# An antibody Fv against a lysine-rich site on a DUF559 protein

A loop lysine, followed directly by another lysine in a helix, marked the middle of the site. The target was a DUF559 domain-containing protein from unclassified Planctomycetota, possibly a single domain of it, and the binder was an antibody Fv. All structures and binding effects were computed, and none of the designs was made or assayed.

Target sequence: MIKLLEQYLGSINESIYNKKRPRAEGTELITSVIQTFAKENQFGFEREVFLGLTRKTNDYKGLIDIIIIKPDGTRYAIEIDSSNKKWSLEKLIHAHNIGYVPVWIRWHTKIKIEIPKHINLINLIKGK

Starting Fv: VH: EVQLLESGGDLIQPGGSLRLSCAASGVTLDDYDMSWVRQAPGKGLEWVSIIDDDGDTYYADSVKGRFTISRDNSKNTLYLQMHSLRAEDTAVYYCARESDYFGMDVWGKGTTVTVSS VL: DIVMTQSPSFLSASVGDRVTITCRASQGDLYYVAWYQQKPGKAPKLLIQAVSTLESGVPSRFSGSGSGTEFTLTISSLQPEDFATYYCQQNLYEPPTFGQGTKVEIK

In silico complex, binder last:
């Protein structure tokens, strides 16, 4: 799943860096490619999914950007970030602990941190 | 050059209210997670509150319900509104920028809050 | 909350000594630990983030290492200007927490 998704995303890598577009449009382009990928491979696709992690002090529900579900029942939790977001990593670690395959899609700014052990990285950062 | 400057610290009686300000220059505050960290006299560092680049807020248990973090993007200024102040809130209060590497890479000089009868 | 425990709490050493400060977490795995230097009357200064990444302008005698629950700040050759209190921090899991500090005195 992850290698094939990375190939899908590779076809639009230059498009997400159009300087005349807001960064939010780059994230939506990535999301639309993931939705197409899921449709073409007959995978389940869900957006903004609560997996039970709530922030302690404001009771804000932690929503995973995208869930992919393979026919064999394997579930993937996907976060898309243009920078290093510790809350996204916390959500992905939680997803891993409850049986999801965590995936982090990074674009725009460079990654200089070591990625947490069980998180699968899809790196769309130009000039990698 | 990124610079942070706190103000609004004062001597105040228990139960009182204060608003701290952190004026930023050389950076757009809403591009970053921003934190308040305090240090009681002779003590270590204690994280107080964060506002992320999406505007979501998070508080230490010791201040939850009494303190409110906010920002005004038009003034590029971070705020900490404090209510129901207690003697244990006495500290130097720092504003700090969170880095993409999960360190606090820019700190202000601090503003002192003293809560005493 | 994750408790960060520093060792030692106080350290006295001579100029030129190799100094090691250890930070231990009450639970892991921590992937990102930062180290700060604070001199009396000053704000903390970031030295190291993400376990081992040296901040720009920080002398190369400072280094960080570790994984899981145990992390180390090393000063390879202590200088007179290194008199300060040092703090570790985890900042992945809420709430962010600091160690209690290690005060380094120069003989």

Binder residues are prefixed HC (heavy chain) or LC (light chain) and numbered sequentially along each chain, and unprefixed residues belong to the target. In the starting model, the loop lysine, K85, formed a salt bridge with HC D53, and its neighbor K86 formed one with HC E98. Each mutant was built on and compared with the template, the best design up to that point.

## CDR-H3 and the light-chain loops

HC Y101I with LC Y31S came out far behind in the prediction. In the template, HC Y101 of CDR-H3 lay against K112 and I113, and LC Y31 of CDR-L1 against I93 and P116. The mutant could not be placed reliably on the target. Serine may have given up useful hydrophobic contact, or branched isoleucine may have fitted poorly, but the pair did not separate these effects.

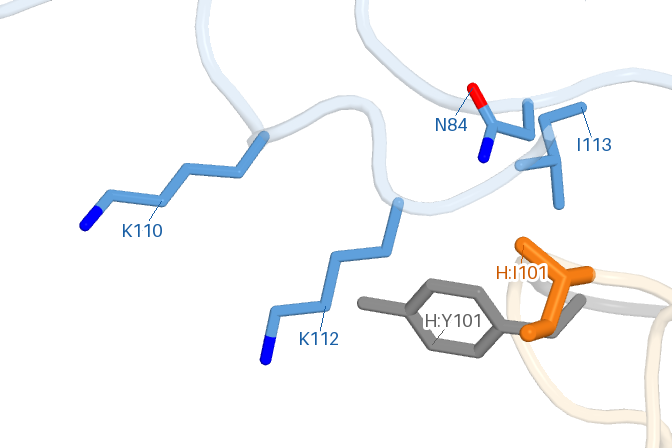
HC Y101I laid onto the template's pose near N84, K112 and I113, with the old side chain gray, the new one orange and target residues blue. Throughout, dashed lines are the polar contacts of just the one model drawn; some don't hold up in repeat predictions, and the text doesn't count them.

Predicted affinity fell sharply with LC Y32P and LC N91Y. LC Y32 had packed against L89 and I113 and hydrogen-bonded to the E114 backbone, while LC N91 of CDR-L3 had hydrogen-bonded to K86. No dependable pose emerged. Proline could have distorted CDR-L1, and tyrosine could have crowded K86.

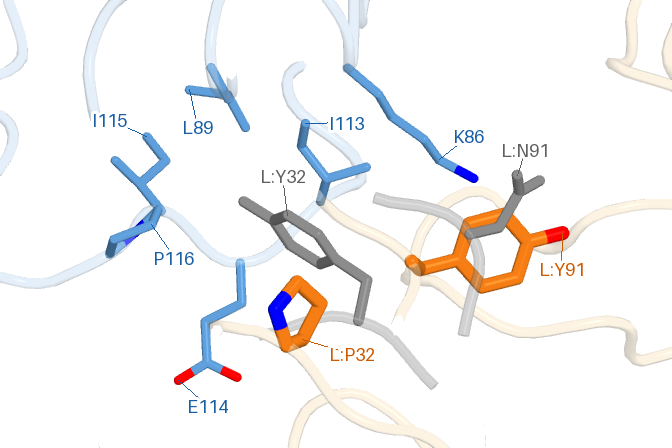
LC Y32P and LC N91Y with K86, L89, I113 and E114.

LC T53K with LC E94K was far inferior by the score. LC T53 of CDR-L2 had made no consistent contact, whereas LC E94 of CDR-L3 had formed a salt bridge with R55. The mutant's placement was uncertain, and putting a positive charge opposite that arginine seemed the likelier cause.

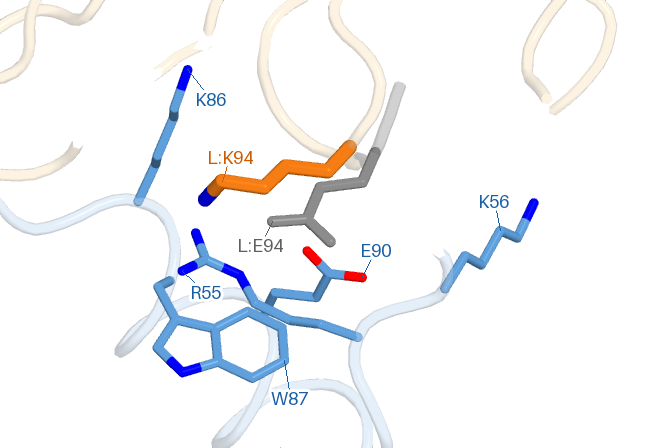
LC E94K laid onto the template's pose near R55, K56 and E90.

HC T57D with HC Y101Q greatly increased predicted affinity, and this mutant became the template. HC position 57, in CDR-H2, only grazed N58 before and after, and HC Q101 lay against K112 and I113 as the tyrosine had. Elsewhere, HC D100 gained a salt bridge with K112, and LC Y31 a hydrogen bond to the K117 backbone. The added acid may have suited the basic site, and flexible glutamine may have let CDR-H3 settle, though neither mutation could be credited alone. An aromatic ring was evidently dispensable at HC position 101.

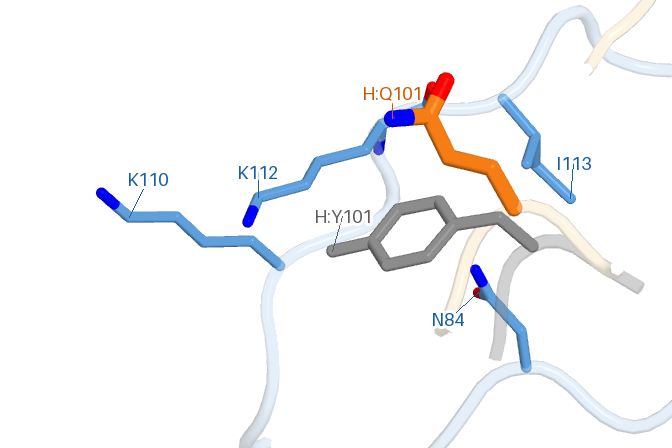
HC Y101Q with N84, K110, K112 and I113.

LC Y32L came out far behind in the prediction. The tyrosine had covered L89, I113 and P116 and bonded to the E114 backbone, and the leucine mutant yielded no trustworthy pose. Leucine lacks the hydroxyl and the reach of tyrosine, on which this particular template may have depended.

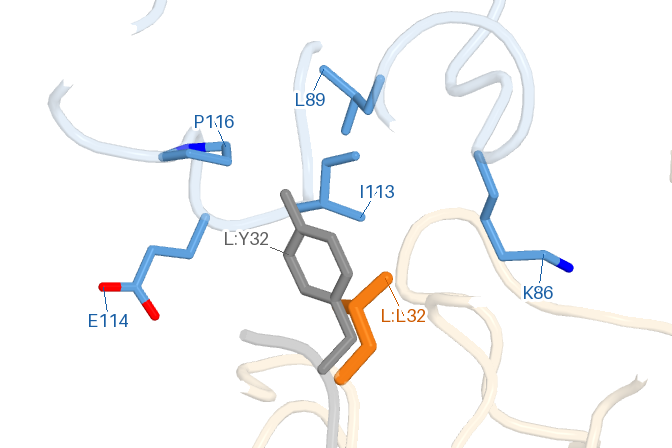
LC Y32L with K86, L89, I113, E114 and P116.

With LC Y32D, predicted affinity decreased steeply. The same tyrosine contacts were at stake, and the model again failed to settle on a binding mode. A short, charged side chain was probably a poor partner for the hydrophobic patch of L89, I113 and P116.

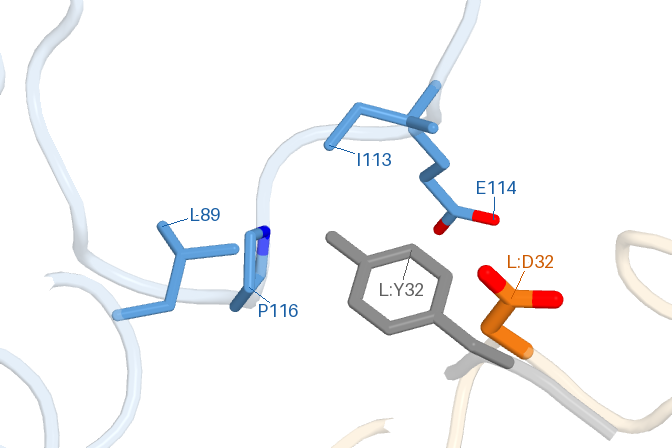
LC Y32D laid onto the template's pose near L89, I113, E114 and P116.

## CDR-H2 and CDR-L3

HC D54T with LC L92R was markedly inferior by the score. At HC position 54, a salt bridge with K85 gave way to a neutral hydrogen bond and packing. LC L92 had brushed K86, L89, E90 and I93, but the arginine brushed only K86. HC W47 and HC K64 stopped packing against T57, and HC D100 lost its backbone hydrogen bond to N84, while LC D1 gained a salt bridge with K56 and LC N91 a backbone bond to K86. Both mutations made the binder more positive beside target lysines, a plausible reason for the loss.

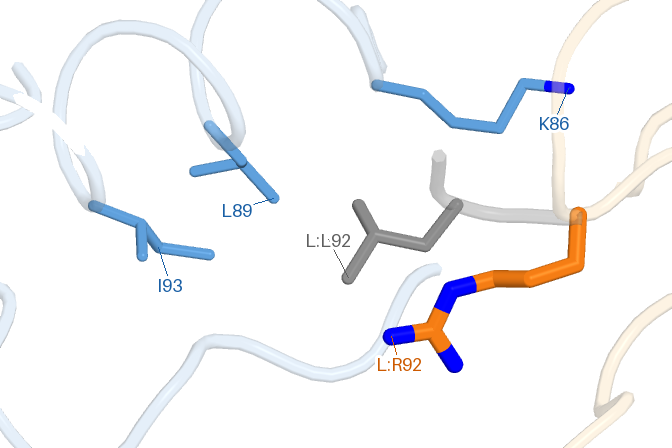
LC L92R with K86, L89 and I93.

HC Y58W with LC E94I fell far behind in the prediction. HC Y58 had hydrogen-bonded to R55 and rested on R55, T57 and N58, and LC E94 had paired with R55 and hydrogen-bonded to T57. The mutant had no reliable pose. Isoleucine could make neither polar interaction, and tryptophan may have been too bulky for this loop.

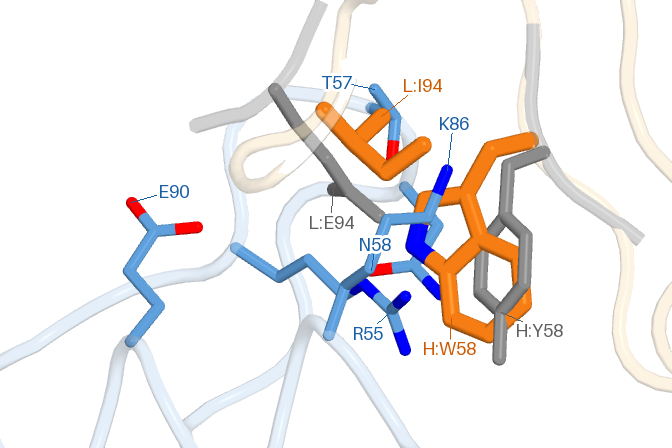
LC E94I and HC Y58W laid onto the template's pose near R55, T57 and N58.

HC Y58Q with LC Y93F was superior by the score, and both mutations were carried forward. HC Q58 kept the hydrogen bond to R55 and the packing on R55 and T57, but no longer rested on N58. LC F93 lay against E90 and I93, as the tyrosine had. LC E94 lost its packing against R55. The contacts did not explain the gain, although they suggested that neither the ring at HC position 58 nor the hydroxyl at LC position 93 was needed.

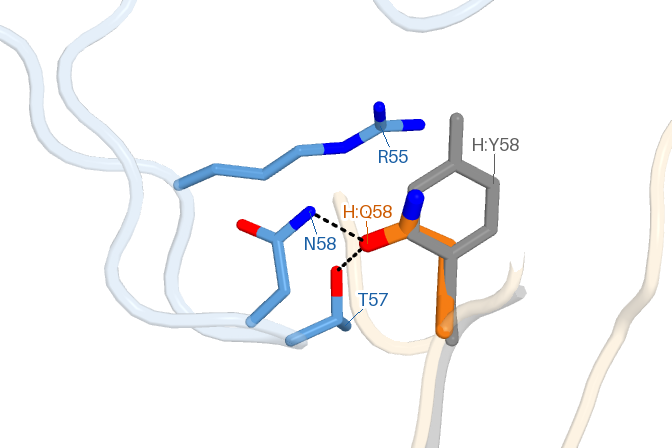
HC Y58Q with R55, T57 and N58.

## The light chain beside K86

LC Y32L, made on this newer template, increased predicted affinity and was retained. The tyrosine's packing on L89 and I113 and its bond to the E114 backbone were replaced by only slight contact with K86 and I113. The heavy chain's contacts also shifted: HC D53 and HC D57 gained backbone hydrogen bonds to R23 and N58, respectively, and HC D100 packed against K112. The salt bridges from HC D54 to R23 and from HC E98 to K86 were lost, as was the packing of HC W47 on T57.

The same mutation had fared far worse before HC Y58Q and LC Y93F were present, so its effect depended on the background. The smaller side chain may have allowed the Fv to reseat in a way that only the newer template supported.

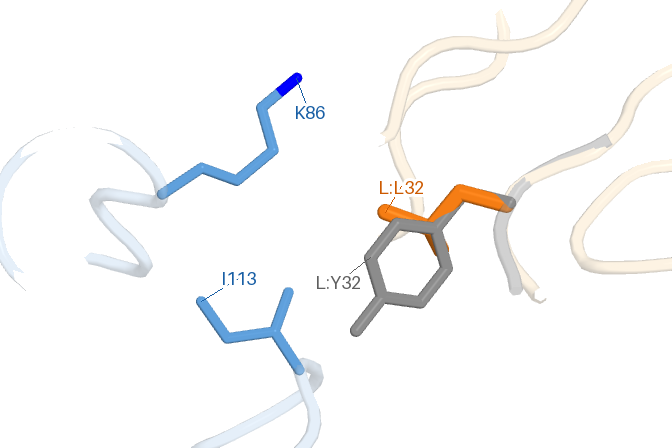
LC Y32L with K86 and I113, the previous binder laid onto the new pose.

LC N91E came out behind in the prediction. The backbone hydrogen bond to K86 survived, but the asparagine's side-chain bond was lost and no salt bridge replaced it. LC Y31 gained packing on I113, while HC F102 lost its packing on K86 and HC D100 its packing on K112. Despite its complementary charge, glutamate was perhaps too long for this position.

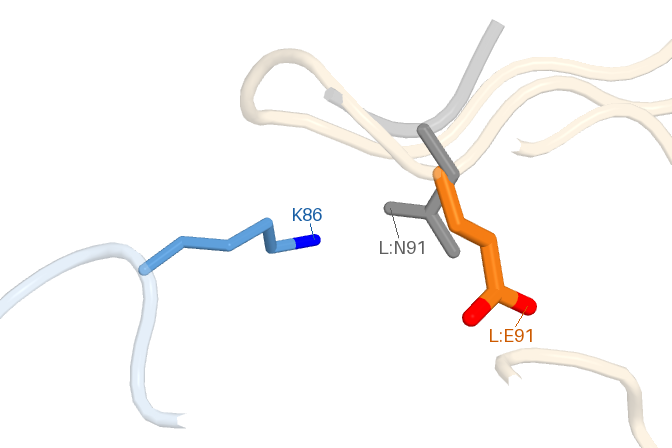
LC N91E with K86.

## The heavy chain at R23 and K85

HC D31E left predicted affinity essentially unchanged, and the template was kept. This CDR-H1 position only skimmed R23 with either acid, consistent with a peripheral site where the charge was preserved and length mattered little.

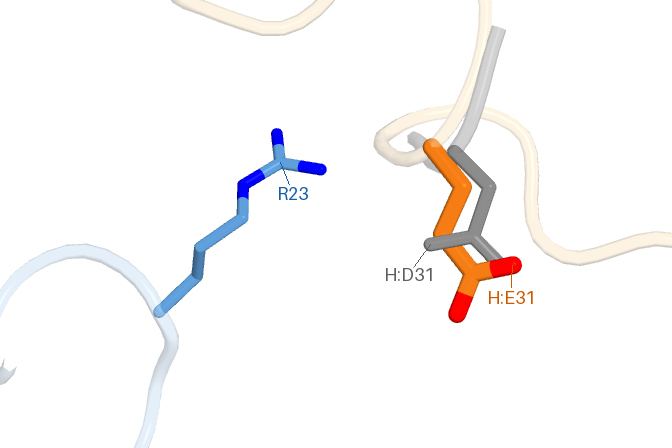
HC D31E with R23.

Predicted affinity dropped heavily with HC D53W and HC D100G. HC D53 had formed salt bridges with R23 and K85, a hydrogen bond to S83 and a backbone bond to R23, and HC D100 had rested on K112. The mutant could not be docked with confidence. Tryptophan probably disrupted the polar network, and glycine may also have loosened CDR-H3.

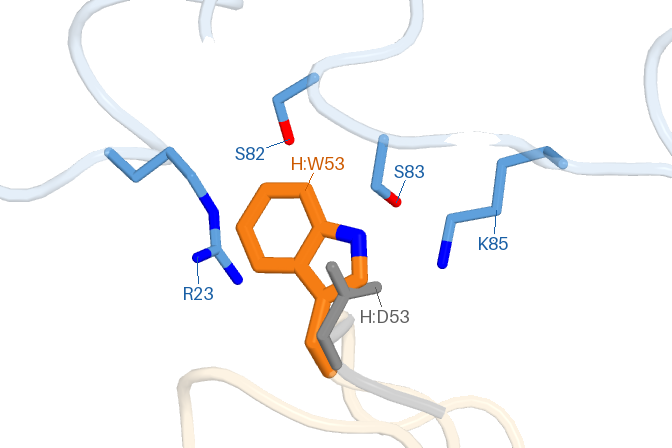
HC D53W laid onto the template's pose near R23, S83 and K85.

HC D54R with HC D100Y was far inferior by the score. HC D54 had paired with K85, although it also sat close to the like-charged D81, and HC D100 had lain against K112. No convincing pose was found. Any attraction between arginine and D81 was presumably outweighed by repulsion from K85, by the change beside K112, or by both.

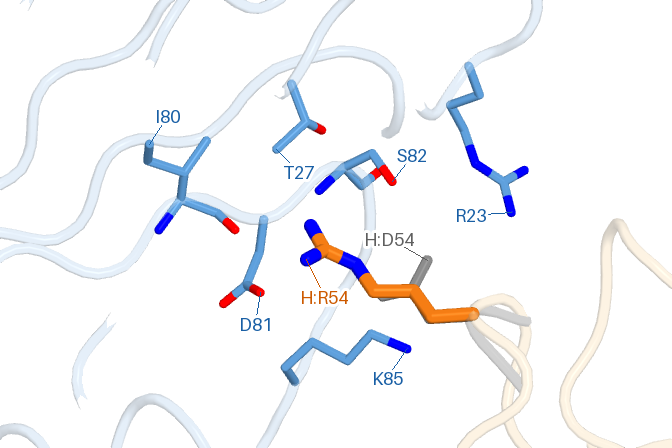
HC D54R laid onto the template's pose near R23, D81 and K85.

HC D30V with HC D52T ended far behind in the prediction. HC position 30 lost its faint contact with R23, and HC position 52 went from a salt bridge with K85 to a marginal touch. HC D53 also lost its backbone bond to R23. New salt bridges from HC D56 to R55 and from HC D100 to K112, and a hydrogen bond from LC E94 to T57, did not compensate. The weakened pairing with K85 seemed the likelier cause.

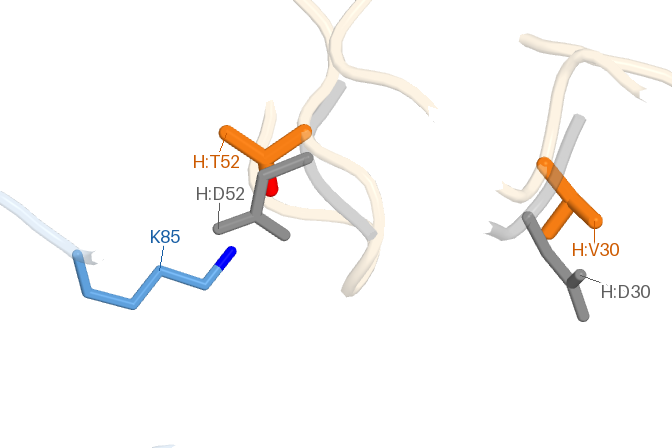
HC D52T and HC D30V with K85.

## What the target wants from a binder

The best design carried HC T57D, HC Y58Q, HC Y101Q, LC Y32L and LC Y93F. It was far superior to the start by the score, and its interface was modelled with confidence.

Final Fv: VH: EVQLLESGGDLIQPGGSLRLSCAASGVTLDDYDMSWVRQAPGKGLEWVSIIDDDGDDQYADSVKGRFTISRDNSKNTLYLQMHSLRAEDTAVYYCARESDQFGMDVWGKGTTVTVSS VL: DIVMTQSPSFLSASVGDRVTITCRASQGDLYLVAWYQQKPGKAPKLLIQAVSTLESGVPSRFSGSGSGTEFTLTISSLQPEDFATYYCQQNLFEPPTFGQGTKVEIK

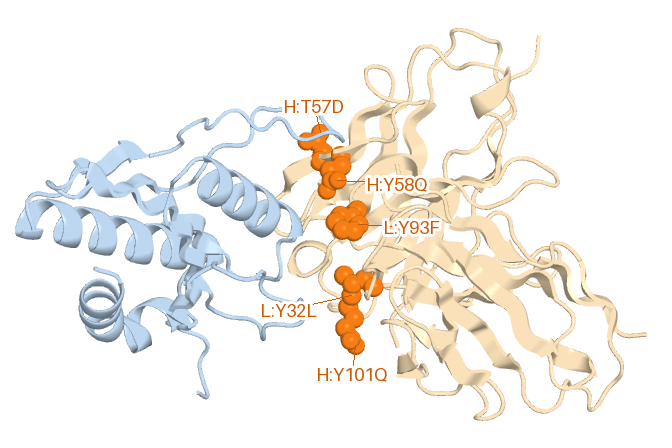
The whole final complex, with the target pale blue, the binder pale orange and side chains that differ from the start as orange spheres.

The predictions favored an acidic CDR-H2, with HC D52, HC D53 and HC D54 gathered around K85 and HC D53 also engaging R23. They likewise favored an acid at LC position 94 opposite R55, and neutral asparagine at LC position 91 against K86. The loop around T57 was held by HC Q58, the HC Y59 backbone, LC P95 and the framework residues HC K64 and LC D1. HC F102 supplied aromatic packing on N84, K86 and I113, HC D100 lay against K112, and LC Y31 bonded to the E114 backbone.

Glutamine suited HC positions 58 and 101 in the combinations tried, whereas leucine at LC position 32 was favored only once HC Q58 and LC F93 were in place. The predictions argued against aspartate at LC position 32 and glutamate at LC position 91. They also disfavored every mutant that removed an acid facing K85 or R55 or added a positive charge near the basic site, although those changes were always made in pairs.